Engineer: The target is the bacterial hydrogenase assembly chaperone HypC/HupF.

Target sequence: MCVGLPARVEEINDGMAVIDASGAKRKVSVELIKDLKPGDYVMIHAGIAIAKITAEEAEETQAILEELYAETK

Starting antibody Fv, numbered sequentially along each chain: VH: QVQLKESGPGILQPSQTLSLTCSFSGFFPGKFRDIESWIRQPSGKGLEWLAHIFFNDVKLYNPSLKSRLKISKDTSNNQVFLKITSVDTADTATYYCVQGALVYWGQGTSVTVSS VL: DIVLTQSPGSLAVSLGQRATISCRASESLEFLGVNYLHWYQQKPGQPPKLLIYRASTRASGIPDRFSGSGSRTDFTLTINPVEADDVATYYCQQDYELPLTFGAGTKLEIK

In silico complex, binder last:
């Protein structure tokens, strides 16, 4: 199941960003996002930020994502 | 229950544009699961991802075909479209419409590009 | 691009025995303890069907004889016991980074 990952932007360098998701860091492409700043939130799919989202949206998505990880079949 | 059905031309000639339509029904995913995709498979071969389209109309393409691909959707009619320009015999494959981030697959539509 | 290398390319297994299929990724597929590696089954004339997602979680309706294991770059699909209905080609697939890529497939046959 491929679900968008919410993450907070820490650094931006030439179309790439270091993002923080629940304390873990990863470099992802942010080339598709206009006017992105450190502290903003993004939704990640397959190493690419596909949307800038609000902190509220990030928190809602995070809760859904945690539910999916904890889910048993 | 989610249902997906691809439709396309069946047969076309080199240099033409392949147009595919996917119609879906039954279940409408939430924002984070709203990903529609096209994947193809040449006869007797492996699977190749072509494109995604997301809830916010962001579009991602396989770079090996990027200049020839156009994905779009009509949310009000529950349809997703793929166009491939300048087709060649290498584009002969079964084309699958996929929803829910590769969870729900249509039956596929066969496309043959004949010389 | 992340290359997924499946082995073997094909295997023949007796009914009731164990089949083991390997998928090795050219880069780690792990982030936040989640492995972005999925397994699909494709029977002749049918679309692929999701078996296992995130390396080890069975999709809805998949029987317990299918299991997935591994992490980072080394993943395994196990079918135990193998049944006649399992004749298919099995693919691993990653969505850790674009482009999405599939392994070349492993064809399972009954001996």
């Amino acid at each position: 199941m491929c679900v968008g990952l919410p993450a907070r932007v820490e650094e931006i360098n030439d179309g790439m960003a270091v993002i923080d998701a629940s304390g873990a860091k990863r470099k992802v492409s942010v080339e598709l996002i206009k006017d992105l700043k450190p502290g903003d939130y993004v939704m990640i799919h397959a190493g690419i930020a596909i949307a800038k989202i609000t902190a509220e949206e990030a928190e809602e998505t995070q809760a859904i994502l945690e539910e999916l990880y904890a889910e048993t079949k | 229950q989610v249902q997906l059905k691809e439709s396309g031309p069946g047969i076309l000639q080199p240099s033409q544009t392949l147009s595919l339509t996917c119609s879906f029904s039954g279940f409408f995913p939430g924002k984070f699961r709203d990903i529609e995709s096209w994947i193809r498979q040449p006869s007797g071969k492996g699977l190749e991802w072509l494109a995604h389209i997301f809830f916010n109309d962001v579009k991602l393409y396989n770079p090996s075909l990027k200049s020839r691909l156009k994905i779009s959707k009509d949310t009000s009619n529950n349809q997703v479209f793929l166009k491939i320009t300048s087709v060649d015999t290498a584009d002969t494959a079964t084309y699958y419409c996929v929803q829910g981030a590769l969870v729900y697959w249509g039956q596929g539509t066969s496309v043959t590009v004949s010389s | 691009d992340i290359v997924l290398t499946q082995s073997p390319g094909s295997l023949a297994v007796s009914l009731g025995q164990r089949a083991t299929i390997s998928c090795r990724a050219s880069e780690s597929l792990e982030f936040l303890g989640v492995n972005y590696l999925h397994w699909y089954q494709q029977k002749p004339g049918q679309p692929p069907k999701l078996l296992i997602y995130r390396a080890s979680t069975r999709a809805s309706g998949i029987p317990d004889r299918f299991s997935g294991s591994g992490s980072r770059t080394d993943f395994t699909l196990t079918i135990n016991p193998v049944e006649a209905d399992d004749v298919a080609t099995y693919y691993c697939q990653q969505d850790y980074e674009l482009p999405l890529t599939f392994g070349a497939g492993t064809k399972l046959e009954i001996k």

Analyst: All structures and changes in binding here are predictions, not measurements.

Engineer: Does heavy-chain p.Phe54Ser leave binding affinity intact?

Analyst: No, predicted affinity drops. In CDR-H2, Phe54 lies against the target's His45 and Ile50, whereas serine only grazes Ile50. Heavy-chain His52 also stops packing against the target's His45. A small polar side chain probably cannot cover this patch as the ring does. The starting design remains the reference.

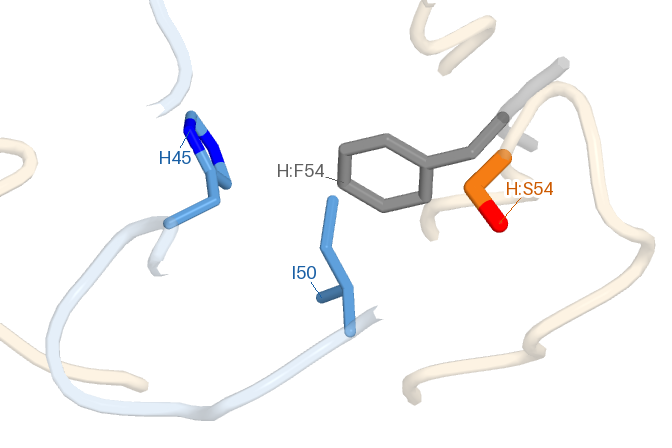
Heavy-chain p.Phe54Ser beside target His45 and Ile50, with the old side chain gray, the new one orange and target residues blue. Here and below, any dashes link polar atoms that lie close in one sampled model; the text counts only contacts that most of the models share.

Engineer: Is the heavy-chain p.Ala101Asn variant worse at binding than the reference?

Analyst: No, they're predicted to be comparable. Ala101 in CDR-H3 brushes the target's Cys2, while asparagine rests against its Met1. Light-chain Arg54 meanwhile loses the target's Tyr69, so the changes may cancel. Alanine stays.

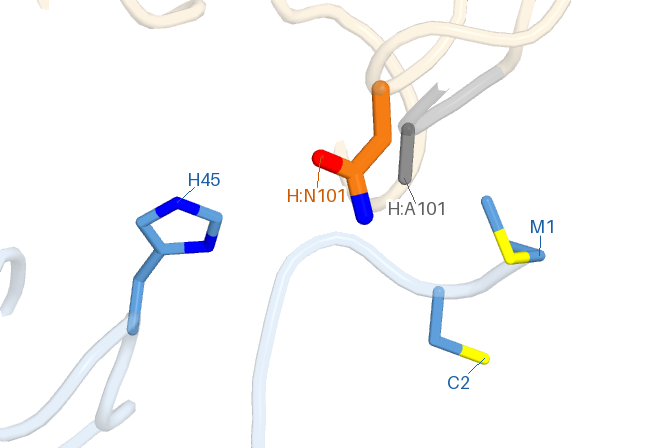
Heavy-chain p.Ala101Asn with target Met1, Cys2 and His45.

Engineer: How would you describe the impact of heavy-chain p.Arg33Gln together with p.Val103Glu?

Analyst: Positive, according to the prediction. In CDR-H1, glutamine settles against the target's Met1, which arginine hardly reached. In CDR-H3, glutamate gives up most of valine's contact with that methionine. Heavy-chain Phe32 and Ala101 gain packing on the target's Ile53 and Val3, respectively, while light-chain Arg54 loses Tyr69.

Removing a positive charge and adding a negative one may suit the target's positively charged amino terminus, though neither replacement can be credited alone. This pair becomes the reference.

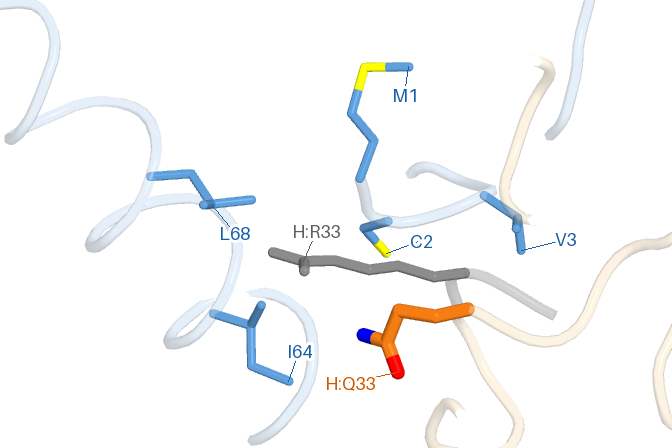
Heavy-chain p.Arg33Gln with target Met1, Cys2, Val3, Ile64 and Leu68.

Engineer: Is affinity preserved with heavy-chain p.Val58Ile?

Analyst: Yes, predicted affinity is intact. Isoleucine keeps this CDR-H2 position against the target's Ile50 and also reaches the target's Leu32. The extra hydrophobic contact brings no clear benefit, so valine stays.

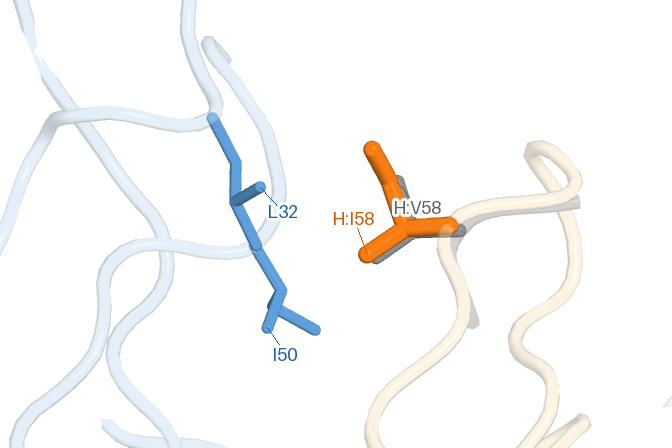
Heavy-chain p.Val58Ile with target Leu32 and Ile50.

Engineer: Does light-chain p.Glu97Lys bind less well than the reference?

Analyst: No, the two are comparable in the model. Glu97 in CDR-L3 only skims the target's Arg26 and Ala46, and lysine skims Ala46 alone. Heavy-chain Ala101 loses its packing on the target's Val3. Tolerance of a charge reversal suggests that this side chain is peripheral. Glutamate stays.

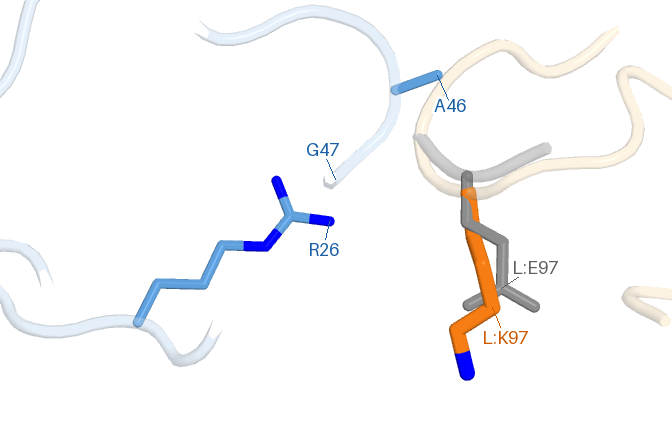
Light-chain p.Glu97Lys with target Arg26, Ala46 and Gly47.

Engineer: What is the impact of heavy-chain p.Leu60Asn with light-chain p.Leu98Ile?

Analyst: Most likely negative for predicted binding. Leu60 in CDR-H2 lightly touches the target's Leu32, His45, Ile48 and Ile50, and asparagine retains only Leu32 and Ile48. In CDR-L3, isoleucine keeps leucine's backbone hydrogen bond to the target's Ala46 and its packing on Ala46 and Ile48.

Light-chain Leu32 gains the target's Leu5, but heavy-chain Phe32 stops packing on Glu57, and heavy-chain His52 loses both its hydrogen bond and its packing with His45. A polar amide may suit this largely hydrophobic surface poorly, although the pair cannot establish that. Neither is kept.

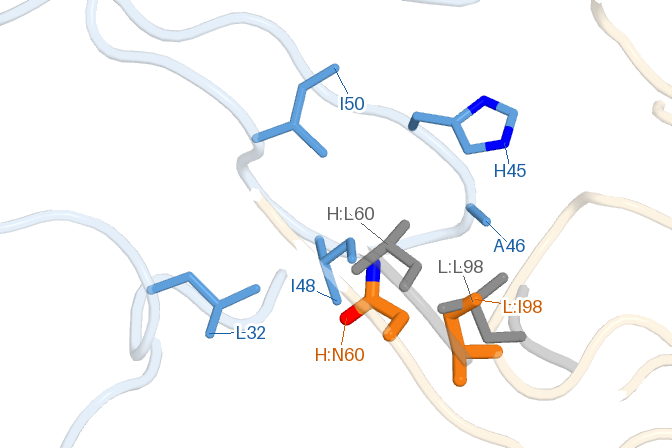
Light-chain p.Leu98Ile and heavy-chain p.Leu60Asn with target Leu32, His45, Ala46, Ile48 and Ile50.

Engineer: Do heavy-chain p.Gln33Ile and light-chain p.Thr57Gln leave affinity intact?

Analyst: No, computed affinity falls. Heavy-chain residue 33 leaves the target's Met1 for Val3, Met43 and Ile50, while light-chain residue 57 in CDR-L2 stays against the target's Thr72. Heavy-chain Phe32 loses its backbone hydrogen bond to Val3, and heavy-chain His52 its packing on His45. The new hydrophobic contacts may come at the cost of displacing CDR-H1. The reference stands.

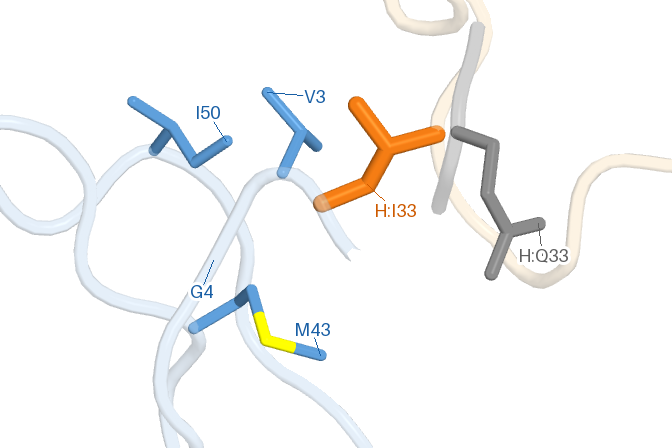
Heavy-chain p.Gln33Ile, with the old binder laid onto the new pose, beside target Val3, Gly4, Met43 and Ile50.

Engineer: Is heavy-chain p.Glu103Ala worse at binding than the reference?

Analyst: Yes, it's predicted to be worse. Glutamate makes only glancing contact with the target's Met1, and alanine has no lasting contact at all. Heavy-chain Ala101 also loses the target's Val3, but that was tolerated earlier. These contacts explain little; attraction between glutamate and the amino terminus is one possibility. Glutamate stays.

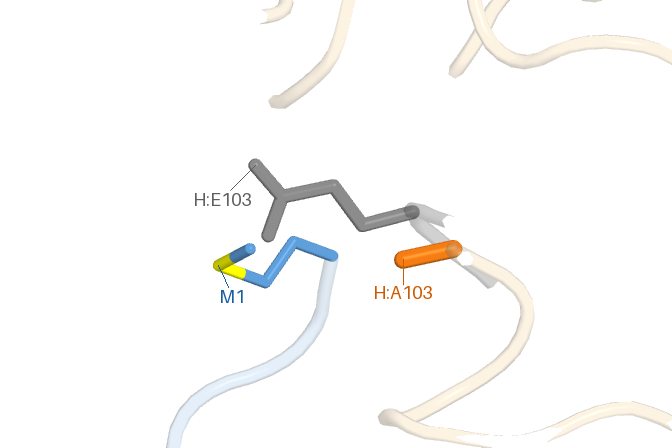
Heavy-chain p.Glu103Ala with target Met1.

Engineer: How would you describe the impact of light-chain p.Leu98Ile alone?

Analyst: Negligible, the prediction suggests. The backbone bond to the target's Ala46 persists, as does packing on Ala46 and Ile48. Heavy-chain Leu60 gains packing on Ile48, while heavy-chain Ala101 loses Val3. This points to heavy-chain p.Leu60Asn as the likelier cause of the earlier pair's decline. The reference is unchanged.

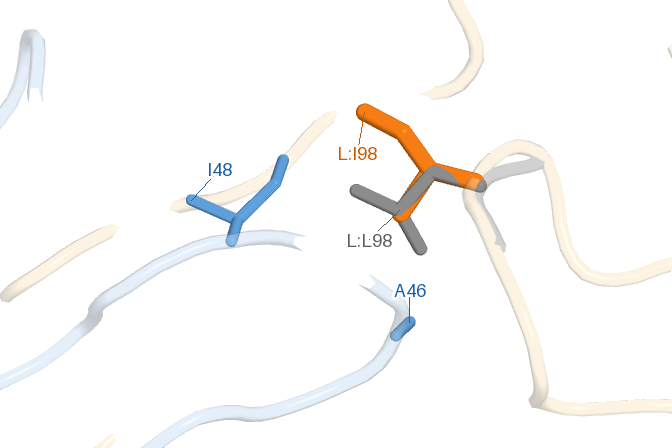
Light-chain p.Leu98Ile with target Ala46 and Ile48.

Engineer: Does affinity hold with heavy-chain p.Phe55Tyr and light-chain p.Leu100Tyr?

Analyst: No, it's expected to drop. In CDR-H2, Tyr55 loosens phenylalanine's contact with the target's Ala51. In CDR-L3, Leu100 only brushed the target's His45 and Ala46, whereas tyrosine packs against His45 and hydrogen-bonds to it. Light-chain Arg54 regains the target's Tyr69, but heavy-chain His52 loses both interactions with His45. The tyrosine may be displacing an existing partner, though its effect isn't isolated. Neither is kept.

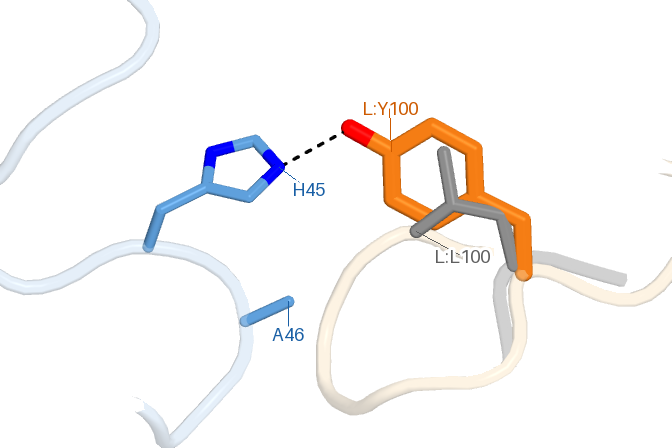
Light-chain p.Leu100Tyr with target His45 and Ala46.

Engineer: Is heavy-chain p.Phe32Tyr with light-chain p.Phe31Ile a weaker binder than the reference?

Analyst: Yes, weaker in the prediction. Heavy-chain Tyr32 keeps the backbone bond to the target's Val3 and the packing on Met43, Ile53 and Glu57, adding a hydrogen bond to Glu57. In CDR-L1, however, Phe31 spans the target's Leu5, Ala21, Ala24, Lys25 and Arg26, and isoleucine retains only Arg26. Light-chain Thr57 also loses its packing on Thr72. Losing the broad aromatic face is the more plausible cause. Both phenylalanines stay.

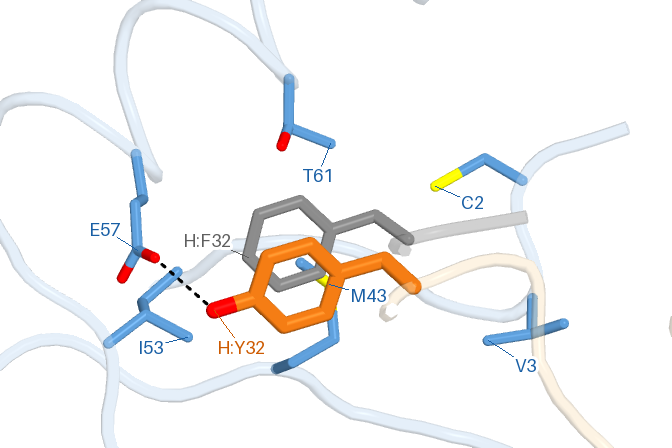
Heavy-chain p.Phe32Tyr with target Cys2, Val3, Met43, Ile53, Glu57 and Thr61.

Engineer: What impact does light-chain p.Leu98Ala have?

Analyst: A positive one on predicted binding. Alanine keeps the backbone bond to the target's Ala46 but gives up packing on Ala46 and Ile48. Heavy-chain Leu60 now packs against Ile48, light-chain Arg54 regains Tyr69, and heavy-chain Ala101 loses Val3.

A smaller side chain may let the surfaces settle together better than leucine or isoleucine does. The Leu60 contact alone doesn't explain it, since that also appeared with isoleucine. This becomes the reference.

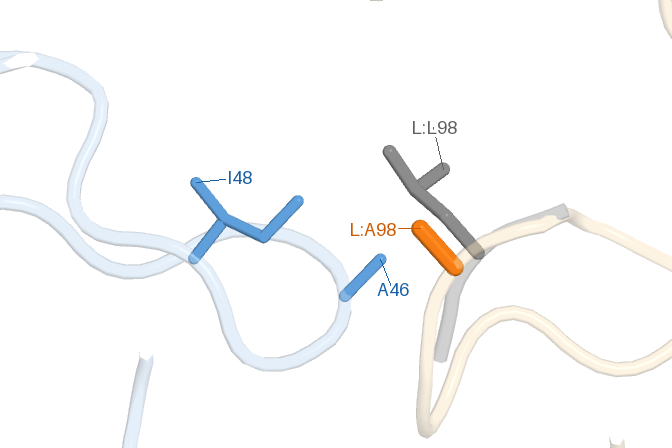
Light-chain p.Leu98Ala with target Ala46 and Ile48.

Engineer: Do heavy-chain p.Phe55Tyr and light-chain p.Ala98Leu leave affinity intact?

Analyst: No, modelled affinity drops. Tyrosine again loosens contact with the target's Ala51, while leucine restores packing on Ala46 and Ile48 and keeps the backbone bond. Leucine undoes the previous step, so the tyrosine's own cost is unclear. The reference stands.

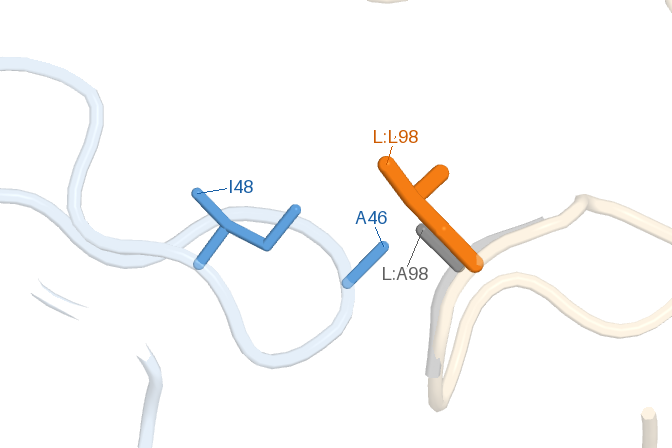
Light-chain p.Ala98Leu with target Ala46 and Ile48.

Engineer: Is light-chain p.Thr57Val with p.Tyr96Glu worse at binding than the reference?

Analyst: Yes, it's computed to be worse. Valine firms up threonine's faint contact with the target's Thr72. In CDR-L3, glutamate keeps the backbone bonds to the target's Arg26 and Gly47 but trades tyrosine's packing on Arg26 for a salt bridge. Light-chain Leu32 also loses the target's Ser22. A salt bridge carries a desolvation cost and may not repay the lost ring, though valine could contribute too. Neither is kept.

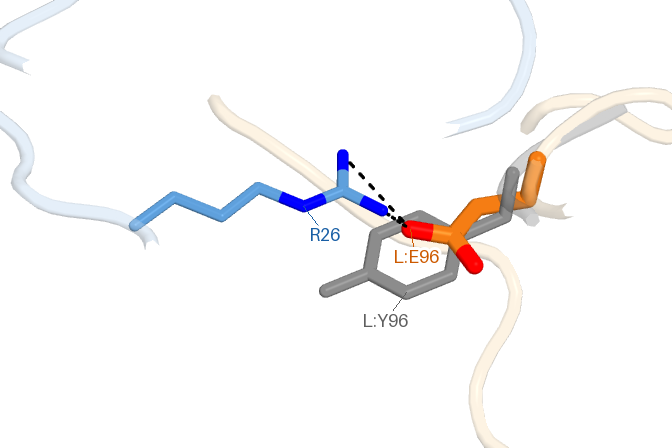
Light-chain p.Tyr96Glu with target Arg26.

Engineer: How would you describe the impact of light-chain p.Leu32Asn with p.Ala98Leu?

Analyst: Most likely negligible, going by the prediction. In CDR-L1, Leu32 lies against the target's Ala21, Ser22 and Ala24; asparagine keeps Ala24 and hydrogen-bonds to the backbone of Ala21. Leu98 again covers the target's Ala46 and Ile48. Light-chain Phe31 gains Ile19, and heavy-chain Leu60 loses its packing on Ile48. Asparagine may offset the cost of restoring leucine, but it isn't seen alone. The reference stays.

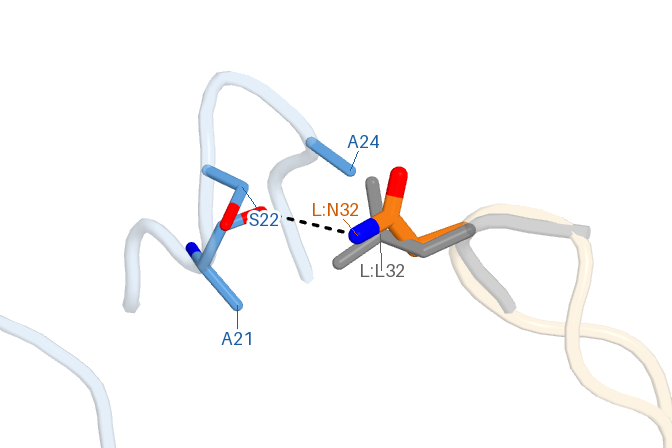
Light-chain p.Leu32Asn with target Ala21, Ser22 and Ala24.

Engineer: Does heavy-chain p.Ile35Val leave affinity intact?

Analyst: Yes, it holds in the model. Both branched side chains sit against the target's Val3 from CDR-H1, so isoleucine's extra carbon seems dispensable. With no clear gain, isoleucine stays.

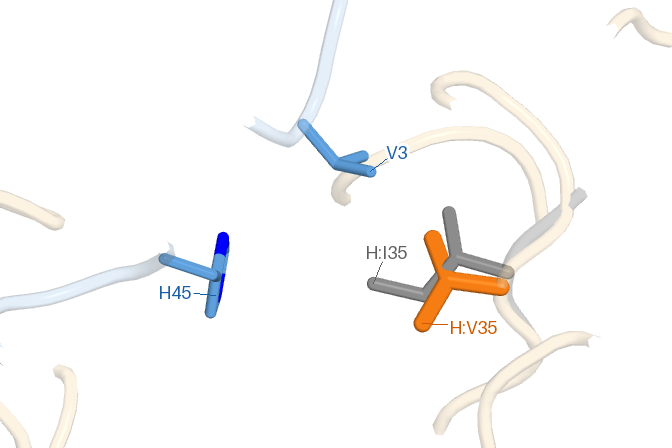
Heavy-chain p.Ile35Val with target Val3 and His45.

Engineer: Does heavy-chain p.His52Leu bind less well than the reference?

Analyst: Yes, it's predicted to be worse. His52 in CDR-H2 packs against the target's His45 and hydrogen-bonds to it. Leucine cannot make that bond and holds no stable target contact. This isolated replacement supports the idea that disturbing the histidine pair contributed to earlier declines. Histidine stays.

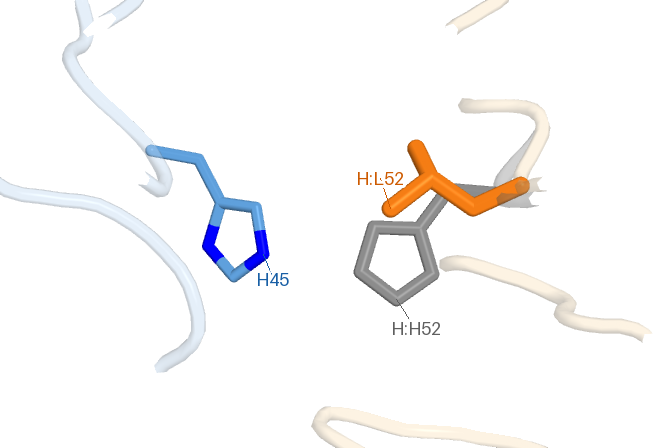
Heavy-chain p.His52Leu with target His45.

Engineer: Which design is best overall?

Analyst: The one carrying heavy-chain p.Arg33Gln and p.Val103Glu with light-chain p.Leu98Ala. It is predicted to bind far better than the starting design, and its modelled interface is confident.

Its sequence: VH: QVQLKESGPGILQPSQTLSLTCSFSGFFPGKFQDIESWIRQPSGKGLEWLAHIFFNDVKLYNPSLKSRLKISKDTSNNQVFLKITSVDTADTATYYCVQGALEYWGQGTSVTVSS VL: DIVLTQSPGSLAVSLGQRATISCRASESLEFLGVNYLHWYQQKPGQPPKLLIYRASTRASGIPDRFSGSGSRTDFTLTINPVEADDVATYYCQQDYEAPLTFGAGTKLEIK

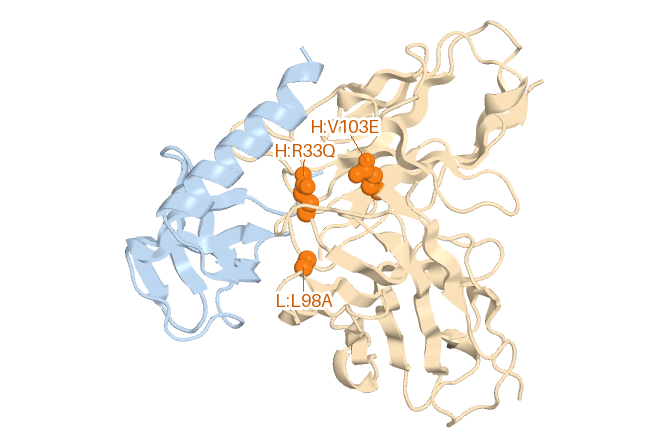
The whole final complex, with the target pale blue, the binder pale orange and side chains that differ from the start as orange spheres.

Engineer: What does this target want from a binder?

Analyst: On the heavy chain, the predictions favor His52 and aromatic Phe54 against the target's His45 and Ile50, with hydrophobic Leu60 beside Ile48. Near the target's amino terminus, they favor Gln33 together with acidic Glu103. The best model also has Phe32 against the target's Met43, Ile53 and Glu57, Lys31 in a salt bridge with Glu57, and Asn56 bonded to the backbone of Ile50.

On the light chain, they favor aromatic Phe31 across the target's Leu5 and its Ala21 to Arg26 region, and Tyr96 against Arg26, although both inferences rest on paired replacements. Position 98 does best with a small side chain that keeps the backbone bond to the target's Ala46. Light-chain 97 tolerates a charge reversal, and heavy-chain 35 and 58 accept either valine or isoleucine.

The predictions argue against disturbing the histidine pair, removing the broad aromatic rings, or assuming that an added hydrogen bond or salt bridge will make up for lost packing.